# Fitting a Nanobody to a Helical Surface of a Signal Recognition Particle Protein

Let us begin with the surface that the binder covered. It was mostly helical, with a greasy middle of leucine, valine and methionine, and a rim of polar and charged side chains. It belonged to the signal recognition particle protein of Rhizobium sp. 60-20, possibly just one domain of it. The binder was a nanobody, a single antibody domain that reaches its target mainly through three loops, CDR1 to CDR3. Both chains are numbered straight along the sequences shown.

Target: MVILTVGMLGISTPCLAKDSGNLAMQLGRTLAAEQICDLTFDPDAIANFIKKNVPENDMEFSDLVSGSTVLTQSGAQSMSASSKVAFCTQEERVAHSLGFIK

Starting binder: EVQLVESGGGLVQPGGSLRLSCAASGRTFSDYTVGWFRQAPGKGRELVASINPDGSSTYYPDSVEGRFTISRDNAKRMVYLQMNSLRAEDTAVYYCAAQSLDGDTPGQFYWGQGTQVTVSS

The two are predicted to dock like this:
């Protein structure tokens, strides 16, 4: 039964990432953390995440990921050391949960 | 939570100028990086300008460099996009977007609803 047509239920959580646009923005933020936080992500894990979550014919996704990555990098240039630690701690946890790092 | 509202869109002739505004309400705006994205019919949503929280760093892609200028007024909770030398290919819905890097949860990007810019002779 089980097509991905079930995105109707954002009941207990506000419906973040209802479309591929919000997913692209989240992914771009996490990808920017690879450089900002000196992490090393598994390229195959990133590719598999995209294949699983983004329709093959979605030509808009890549532009948004690029834009989000740049937006995040721009914001990082004015971060205090403490804010950078907080950001990187959180983004490392996100990258781990997504399988991008072990 | 932050709410963003764009304004200033409209119809303009090629070579003309428009100034878009993004008004923010809710949480402290000065902690947010803001970007302007645009989406032309049948195309993806692309970043055309960004500005960091204190306004000290900006970014523009080559397609708008030298024609668009992003600025912010944190006391008024406003971000502006000055668009000069407009061309037909600048026709799009323009969105502002904001994020904080201070450990926002996944999906903590805030979008406005967009303002239409049409460049037509």
């Amino acid at each position: 039964m089980v097509i991905l047509t079930v995105g109707m239920l954002g009941i207990s959580t506000p419906c973040l990432a209802k479309d591929s646009g919000n997913l692209a923005m989240q992914l771009g933020r996490t990808l920017a953390a690879e450089q900002i936080c000196d992490l090393t992500f598994d390229p195959d894990a990133i590719a598999n995440f995209i294949k699983k979550n983004v329709p093959e014919n979605d030509m808009e996704f890549s532009d948004l990921v690029s834009g989000s990555t740049v937006l995040t990098q721009s914001g990082a240039q004015s971060m205090s050391a403490s804010s950078k630690v907080a950001f990187c701690t959180q983004e490392e946890r996100v990258a781990h949960s997504l399988g991008f790092i072990k | 939570e932050v709410q963003l509202v764009e304004s200033g869109g409209g119809l303009v002739q090629p070579g003309g100028s428009l100034r878009l505004s993004c008004a923010a309400s809710g949480r402290t705006f000065s902690d947010y990086t803001v970007g302007w994205f645009r989406q032309a019919p049948g195309k993806g949503r692309e970043l055309v300008a960004s500005i960091n929280p204190d306004g000290s760093s900006t970014y523009y892609p080559d397609s708008v460099e030298g024609r668009f200028t992003i600025s912010r007024d944190n006391a008024k909770r406003m971000v502006y996009l000055q668009m000069n030398s407009l061309r037909a290919e600048d026709t799009a819905v323009y969105y502002c977007a904001a994020q904080s890097l201070d450990g926002d949860t996944p999906g903590q990007f805030y979008w406005g609803q967009g303002t239409q810019v049409t460049v037509s002779s």

Everything here, structures and outcomes alike, was computed by a model rather than measured, so whether any of these designs really binds is unknown.

In the starting model, the binder's L101, in CDR3, sat in the greasy middle against the target's T72, G75, A76, M79 and F87. Its neighbor F109 covered M25, Q26 and R29. T33 in CDR1 and Y59 in CDR2 lay against L71 and V70, while the framework residues F37, R45, L47 and W111 added more contact around M25, L64, G67 and V70. Hydrogen bonds ran along the rim: S57 to Q77, Q99 to T72, Q39 to E60, and the backbone of S100 to R29.

Each mutant was compared with the parent, meaning the best design so far. Try guessing each outcome from the edits before reading on.

## Trial 1

The first mutant carried V34->M + Q99->F, in CDR1 and CDR3. Its predicted affinity was lower than the parent's, so the parent stayed. M34 touched the target's L71 as lightly as V34 had. At 99, the hydrogen bond to T72 gave way to contact with R29, L71 and T72. Phenylalanine cannot make that side-chain hydrogen bond, which may be part of the cost.

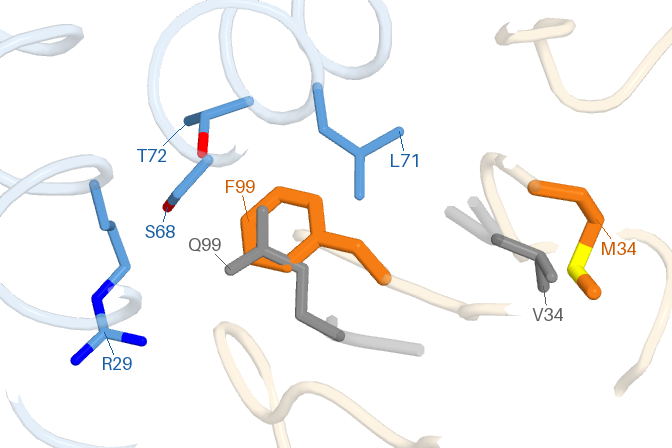
Q99->F and V34->M, with the old side chains in gray, the new ones in orange, and the target's R29, S68, L71 and T72 in blue. These views use one predicted model apiece and draw its polar contacts as dashes; the discussion ignores those that don't recur across predictions.

## Trial 2

Next came G35->L + P53->S, in CDR1 and CDR2. Computed binding went down sharply, and the parent was kept. G35 had brushed the target's L71, and P53 had brushed G75 and S78. For the mutant, the model offered no placement it could trust, so there were no new contacts to read. One inference is size: leucine is far bulkier than glycine, and position 35 may have had little room.

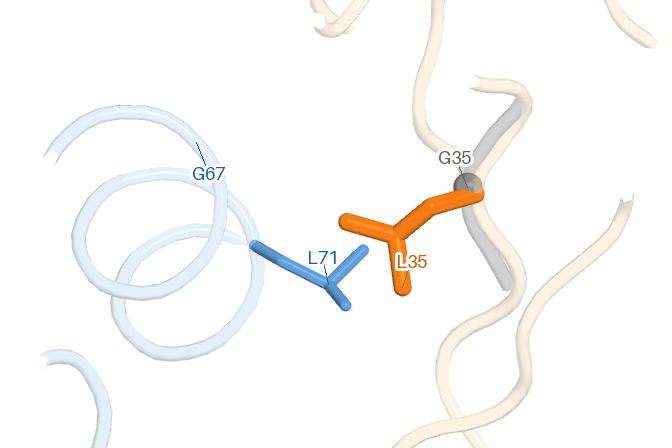
G35->L laid onto the earlier design's pose, near the target's G67 and L71.

## Trial 3

This mutant paired Y59->F in CDR2 with G107->D in CDR3. The two together were predicted to be harmless, with no real change, and the parent stayed. F59 still lay against the target's V70, which suggests that the ring mattered there more than tyrosine's hydroxyl. D107 settled against Q26, where G107 had made only slight contact.

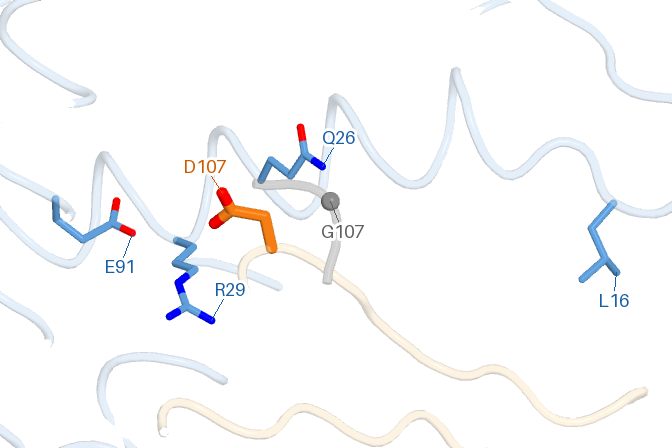
G107->D, with the target's L16, Q26, R29 and E91.

## Trial 4

Four edits arrived at once: N52->L + S100->W + G107->L + F109->W. The set was predicted to be very harmful, and the parent held. L52 did gain contact with the target's S74 and G75. But W100 lost the backbone hydrogen bond to R29, L107 found no lasting partner, and W109 kept M25 while giving up Q26 and R29. Bulky tryptophans may have fitted poorly in CDR3, though nothing here separates the four edits.

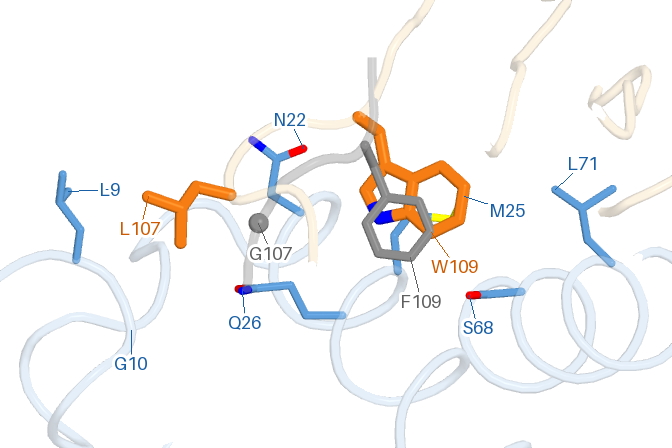
F109->W and G107->L, with the target's L9, G10, N22, M25, Q26, S68 and L71.

## Trial 5

Here the mutant was G35->E + F109->Y. It brought a large predicted loss, and the parent remained. Before the edits, G35 skimmed the target's L71, and F109 lay on M25, Q26 and R29. Afterwards the model could not place the binder reliably. F109->Y adds only a hydroxyl, whereas G35->E puts a large, charged side chain beside a greasy leucine. That makes G35->E the likelier culprit, but this is an inference, since the two were never tested apart.

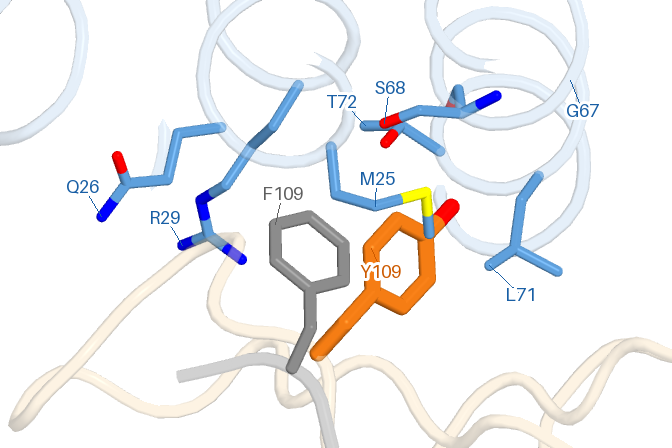
F109->Y laid onto the earlier design's pose, near the target's M25, Q26, R29, G67, S68, L71 and T72.

## Trial 6

The sixth mutant held Y59->G + S100->Y + L101->S + Q108->T. Predicted affinity was far lower, and the parent was unchanged. Y100 kept the backbone hydrogen bond to the target's R29, and T108 grazed N22 and Q26. The losses were elsewhere: G59 let go of V70, and S101 let go of the whole greasy patch that L101 had covered. Small or polar residues probably could not fill those greasy spots.

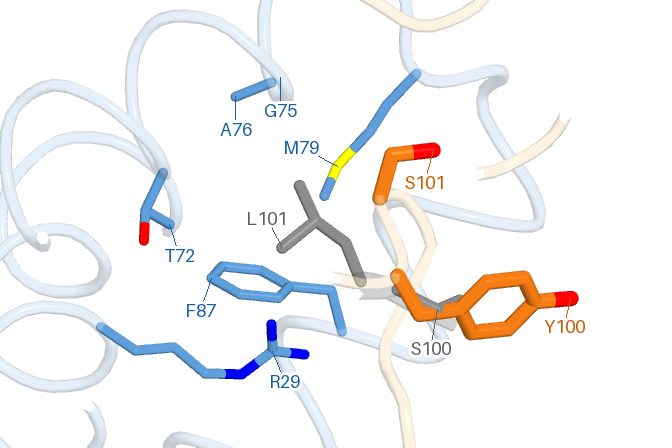
L101->S and S100->Y, with the target's R29, T72, G75, A76, M79 and F87.

## Trial 7

What about a larger greasy residue at the same place? This mutant carried L101->F + P106->L, both in CDR3. Computed binding stayed about level, and the parent was retained. F101 still covered the target's T72, G75, M79 and F87, losing only A76, while L106 gained contact with A86 and F87. The inference is modest: this patch seemed able to accept an aromatic ring, at least alongside L106.

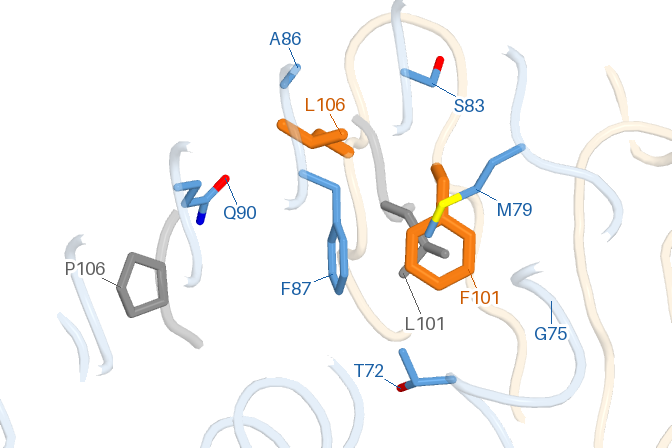
L101->F and P106->L, with the target's T72, G75, M79, S83, A86, F87 and Q90.

## Trial 8

Then came T33->L + N52->H + D54->H + S57->N. The set was predicted to be harmful, and the parent stayed. That may surprise you, because H52 and N57 both formed hydrogen bonds to the target's S78, and H52 formed another to the backbone of G75. L33 kept its old contacts. Yet F37 lost L64, L47 lost G67, and L101 lost A76. Perhaps the new polar contacts did not repay the greasy contact given up.

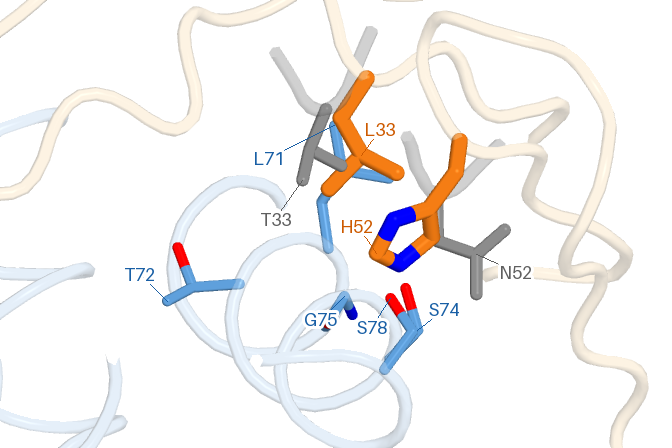
N52->H and T33->L, with the target's L71, T72, S74, G75 and S78.

## Trial 9

Back to CDR3, with G107->Q + F109->P. This pair gave a predicted gain, so both edits were carried forward in a new parent. The contacts do not explain it. Q107 made no lasting contact, and P109 kept the target's M25 but gave up Q26 and R29. On contacts alone, you might have expected a loss.

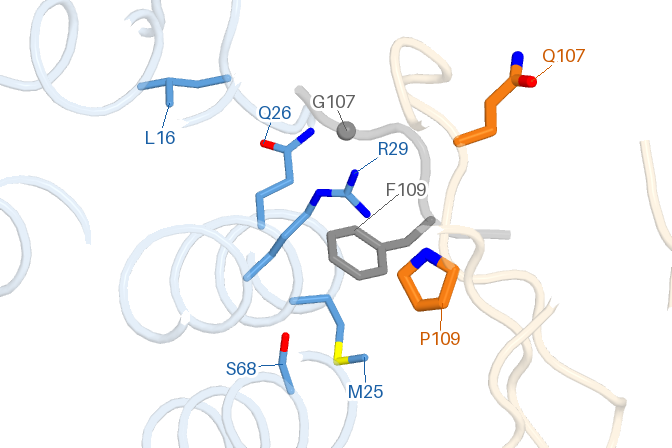
F109->P and G107->Q, with the target's L16, M25, Q26, R29 and S68.

## Trial 10

From the new parent came Y59->H + Q99->E + L101->G + D104->S. Predicted affinity fell, and the parent stayed. H59 held the target's V70, and E99 kept L71 and T72, even adding a hydrogen bond to the backbone of T72. Position 104 touched nothing before or after. G101, however, kept only a faint touch on M79. With no side chain to bury, glycine probably left the greasy patch open.

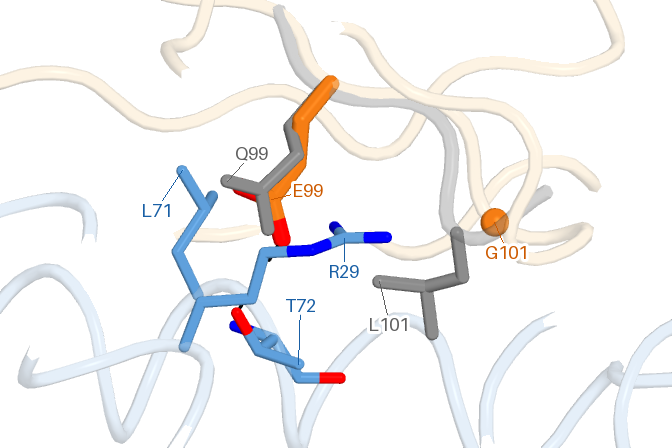
L101->G and Q99->E, with the old binder laid onto the new pose, near the target's R29, L71 and T72.

## Trial 11

This mutant changed two CDR2 residues, N52->L + D54->M. Computed binding dropped steeply, and the parent was kept. N52 had lightly touched the target's S74, G75 and S78, while D54 had made no lasting contact. No dependable pose came back for the mutant. Two greasy side chains facing a patch with polar serines may have been a poor match.

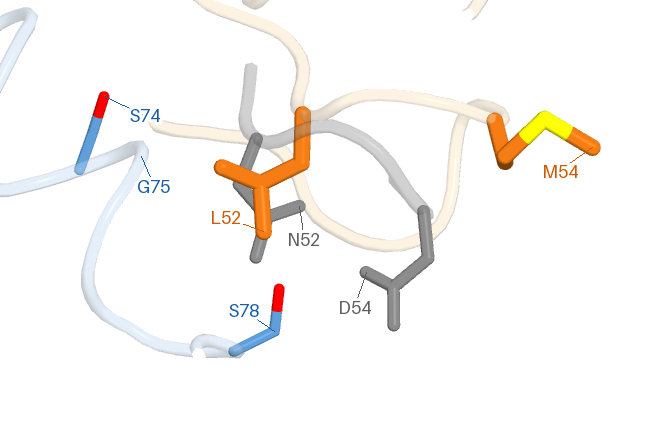
N52->L and D54->M, with the target's S74, G75 and S78.

## Trial 12

Next, G103->L + Q107->R, again in CDR3. Predicted affinity was higher, and the mutant became the parent with both edits. L103 now lay against the target's A86 and Q90. R107 formed a salt bridge with E91, hydrogen bonds to Q26 and T30, and contact with R29 and V94. Its positive charge also sat near that of R29, which is unfavorable, but the attraction to E91 probably outweighed it.

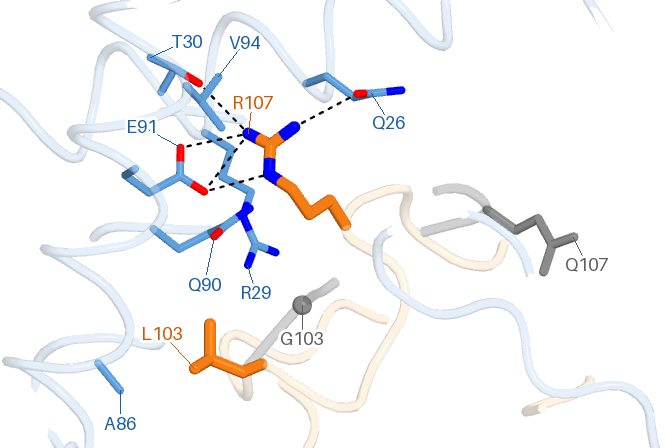
Q107->R and G103->L, with the old binder laid onto the new pose, near the target's Q26, R29, T30, A86, Q90, E91 and V94.

## Trial 13

The next mutant combined T33->D + D54->N + Y59->D + R107->S. It was predicted to be very harmful, and the parent stood. D33 kept the target's L71 but lost G75, N54 brushed S78, and D59 still reached V70. S107 only skimmed Q26 and R29. Uncharged serine cannot form a salt bridge with E91, a likely part of the loss, though the other edits may have contributed.

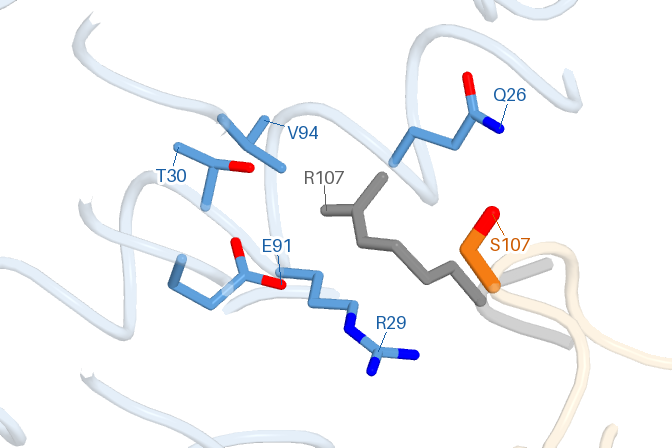
R107->S, with the target's Q26, R29, T30, E91 and V94.

## Trial 14

Now T33->Q + L103->G, the second edit restoring the starting glycine. There was no meaningful change in computed binding, so the parent stayed. The side chain of Q33 formed a hydrogen bond to the backbone of the target's L71, while G103 only grazed A86 and Q90. Elsewhere, F37 and L47 gained L71, but R107 lost its hydrogen bond to Q26 and S57 lost its own to Q77. Gains and losses seemed to offset each other.

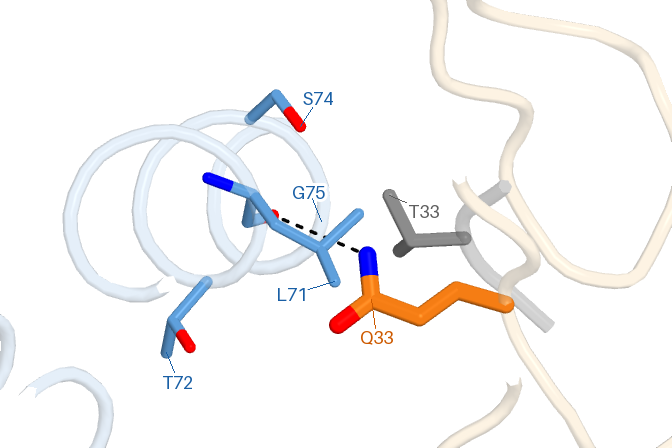
T33->Q, with the target's L71, T72, S74 and G75.

## Trial 15

This mutant carried S100->D + R107->F. A large predicted loss followed, and the parent remained. D100 no longer made the backbone hydrogen bond to the target's R29. F107 lay against M25, Q26 and R29, but the salt bridge to E91 was gone. Greasy contact probably did not make up for the missing charge pair, although S100->D may share the blame.

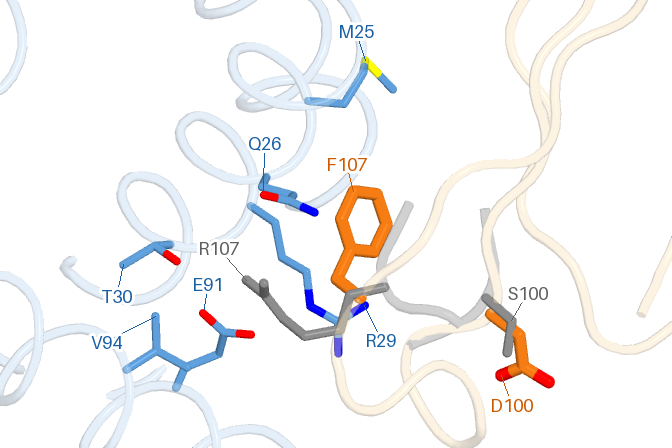
R107->F and S100->D, with the target's M25, Q26, R29, T30, E91 and V94.

## Trial 16

Two tyrosines came next: S50->Y in CDR2 and L101->Y in CDR3. Computed binding went far down, and the parent was kept. Y50 gained the target's M25, S68 and L71, but Y101 held only R29 and T72, leaving G75, A76, M79 and F87. The whole binder shifted, and T33, F37 and R45 each lost contact. The added bulk may have forced that move.

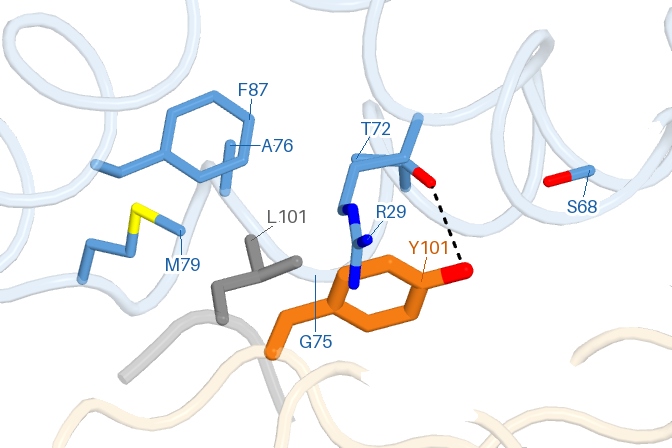
L101->Y, with the target's R29, S68, T72, G75, A76, M79 and F87.

## Trial 17

Then I51->Q + P109->L. Together they were predicted to be harmful, and the parent stayed. The contacts do not show why. Q51 touched the target's S74 as faintly as I51 had, L109 kept M25 and added L71, and R107 even gained a hydrogen bond to the backbone of Q26.

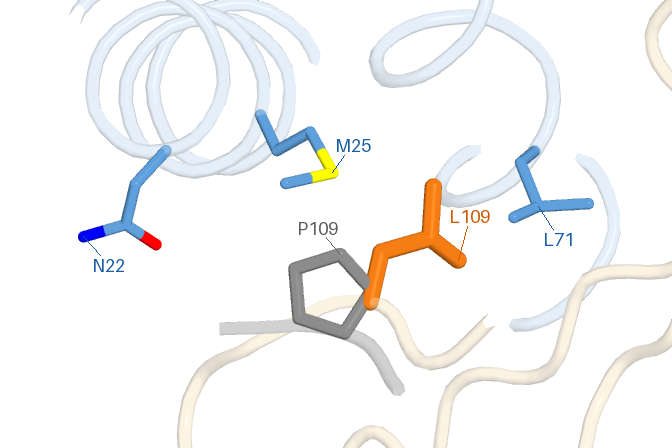
P109->L, with the target's N22, M25 and L71.

## Trial 18

This mutant repeated T33->Q + L103->G and added S57->T + T105->G. Predicted affinity rose, and all four edits passed into the new parent. Q33 again bonded to the backbone of the target's L71. The backbones of G103 and G105 both formed hydrogen bonds to Q90, and N52 formed one to S78, while T57 gave up the bond to Q77. Since the first pair alone had been neutral, the gain seemed to need S57->T, T105->G or both. The new bonds to Q90 may have helped.

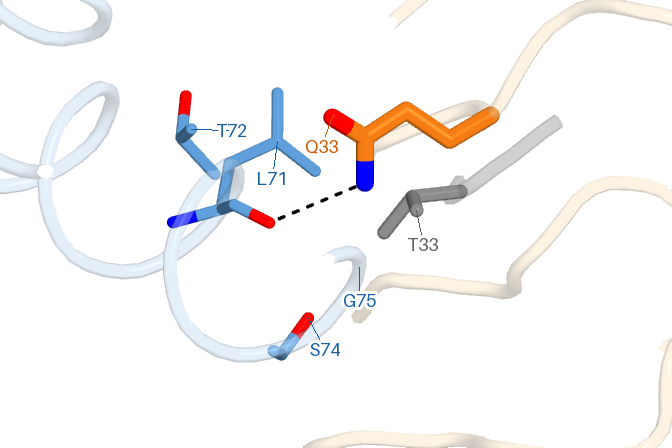
T33->Q, with the target's L71, T72, S74 and G75.

## Trial 19

Last, S56->T + Y59->M, both in CDR2. The pair was predicted to be harmless, no better and no worse, so the parent stayed. T56 brushed the target's S78 just as S56 had, and M59 still lay against V70. That fits the earlier hint that a greasy side chain could serve at 59 without tyrosine's hydroxyl.

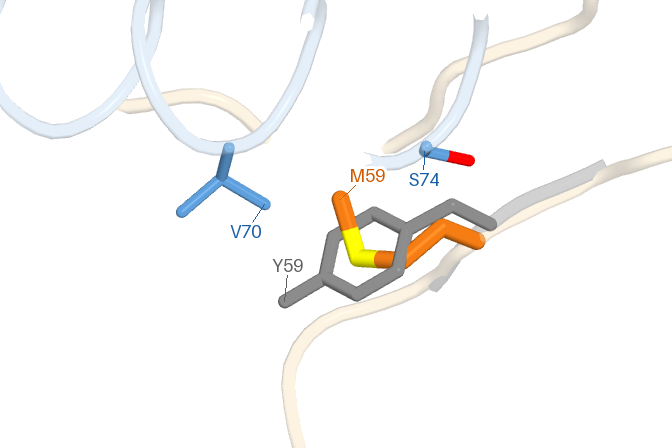
Y59->M, with the target's V70 and S74.

## The best design

The overall best was the mutant from trial 18. Against the starting binder it carried T33->Q + S57->T + T105->G + G107->R + F109->P, and its predicted affinity was far higher.

Final binder: EVQLVESGGGLVQPGGSLRLSCAASGRTFSDYQVGWFRQAPGKGRELVASINPDGSTTYYPDSVEGRFTISRDNAKRMVYLQMNSLRAEDTAVYYCAAQSLDGDGPRQPYWGQGTQVTVSS

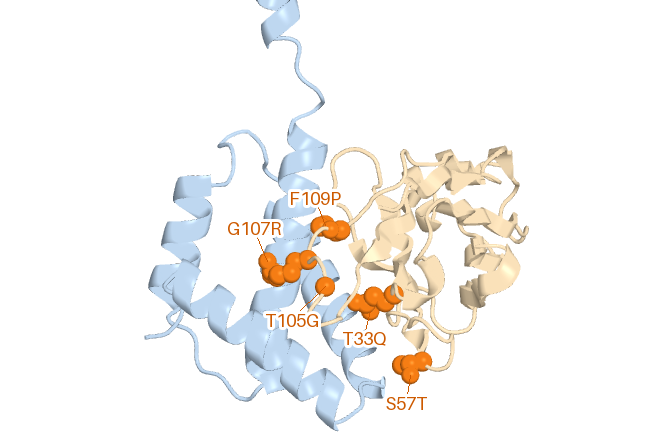
The whole final complex, with the target in pale blue, the binder in pale orange, and the side chains that differ from the start as orange spheres.

## What this target wants from a binder

The greasy middle came first. At 101, against the target's G75, M79 and F87, the predictions favored leucine. Phenylalanine was tolerated alongside another edit, while every mutant with serine, glycine or tyrosine there fell. At 59, against V70, they favored a greasy or aromatic side chain: tyrosine, phenylalanine and methionine held up, but mutants with glycine, histidine or aspartate did not.

On the charged rim, they favored arginine at 107, facing E91. Replacing it with serine or phenylalanine came with large predicted losses, though never as a lone edit. Nearby, proline at 109 sat in every improved design, for reasons the contacts left unclear.

Polar positions called for restraint. The predictions favored keeping glutamine at 99 and serine at 100, and keeping asparagine at 52 near S74 and S78. At 33, glutamine worked, while mutants with leucine or aspartate fell. Glycines at 103 and 105 let the backbone reach Q90, and 105 came in with threonine at 57, so their shares cannot be split.

What to avoid? Chiefly bulk at 35, where both mutants lost a reliable pose, and greasy residues at 52. Most of these edits traveled in company, so treat each lesson as a lead to test, one edit at a time.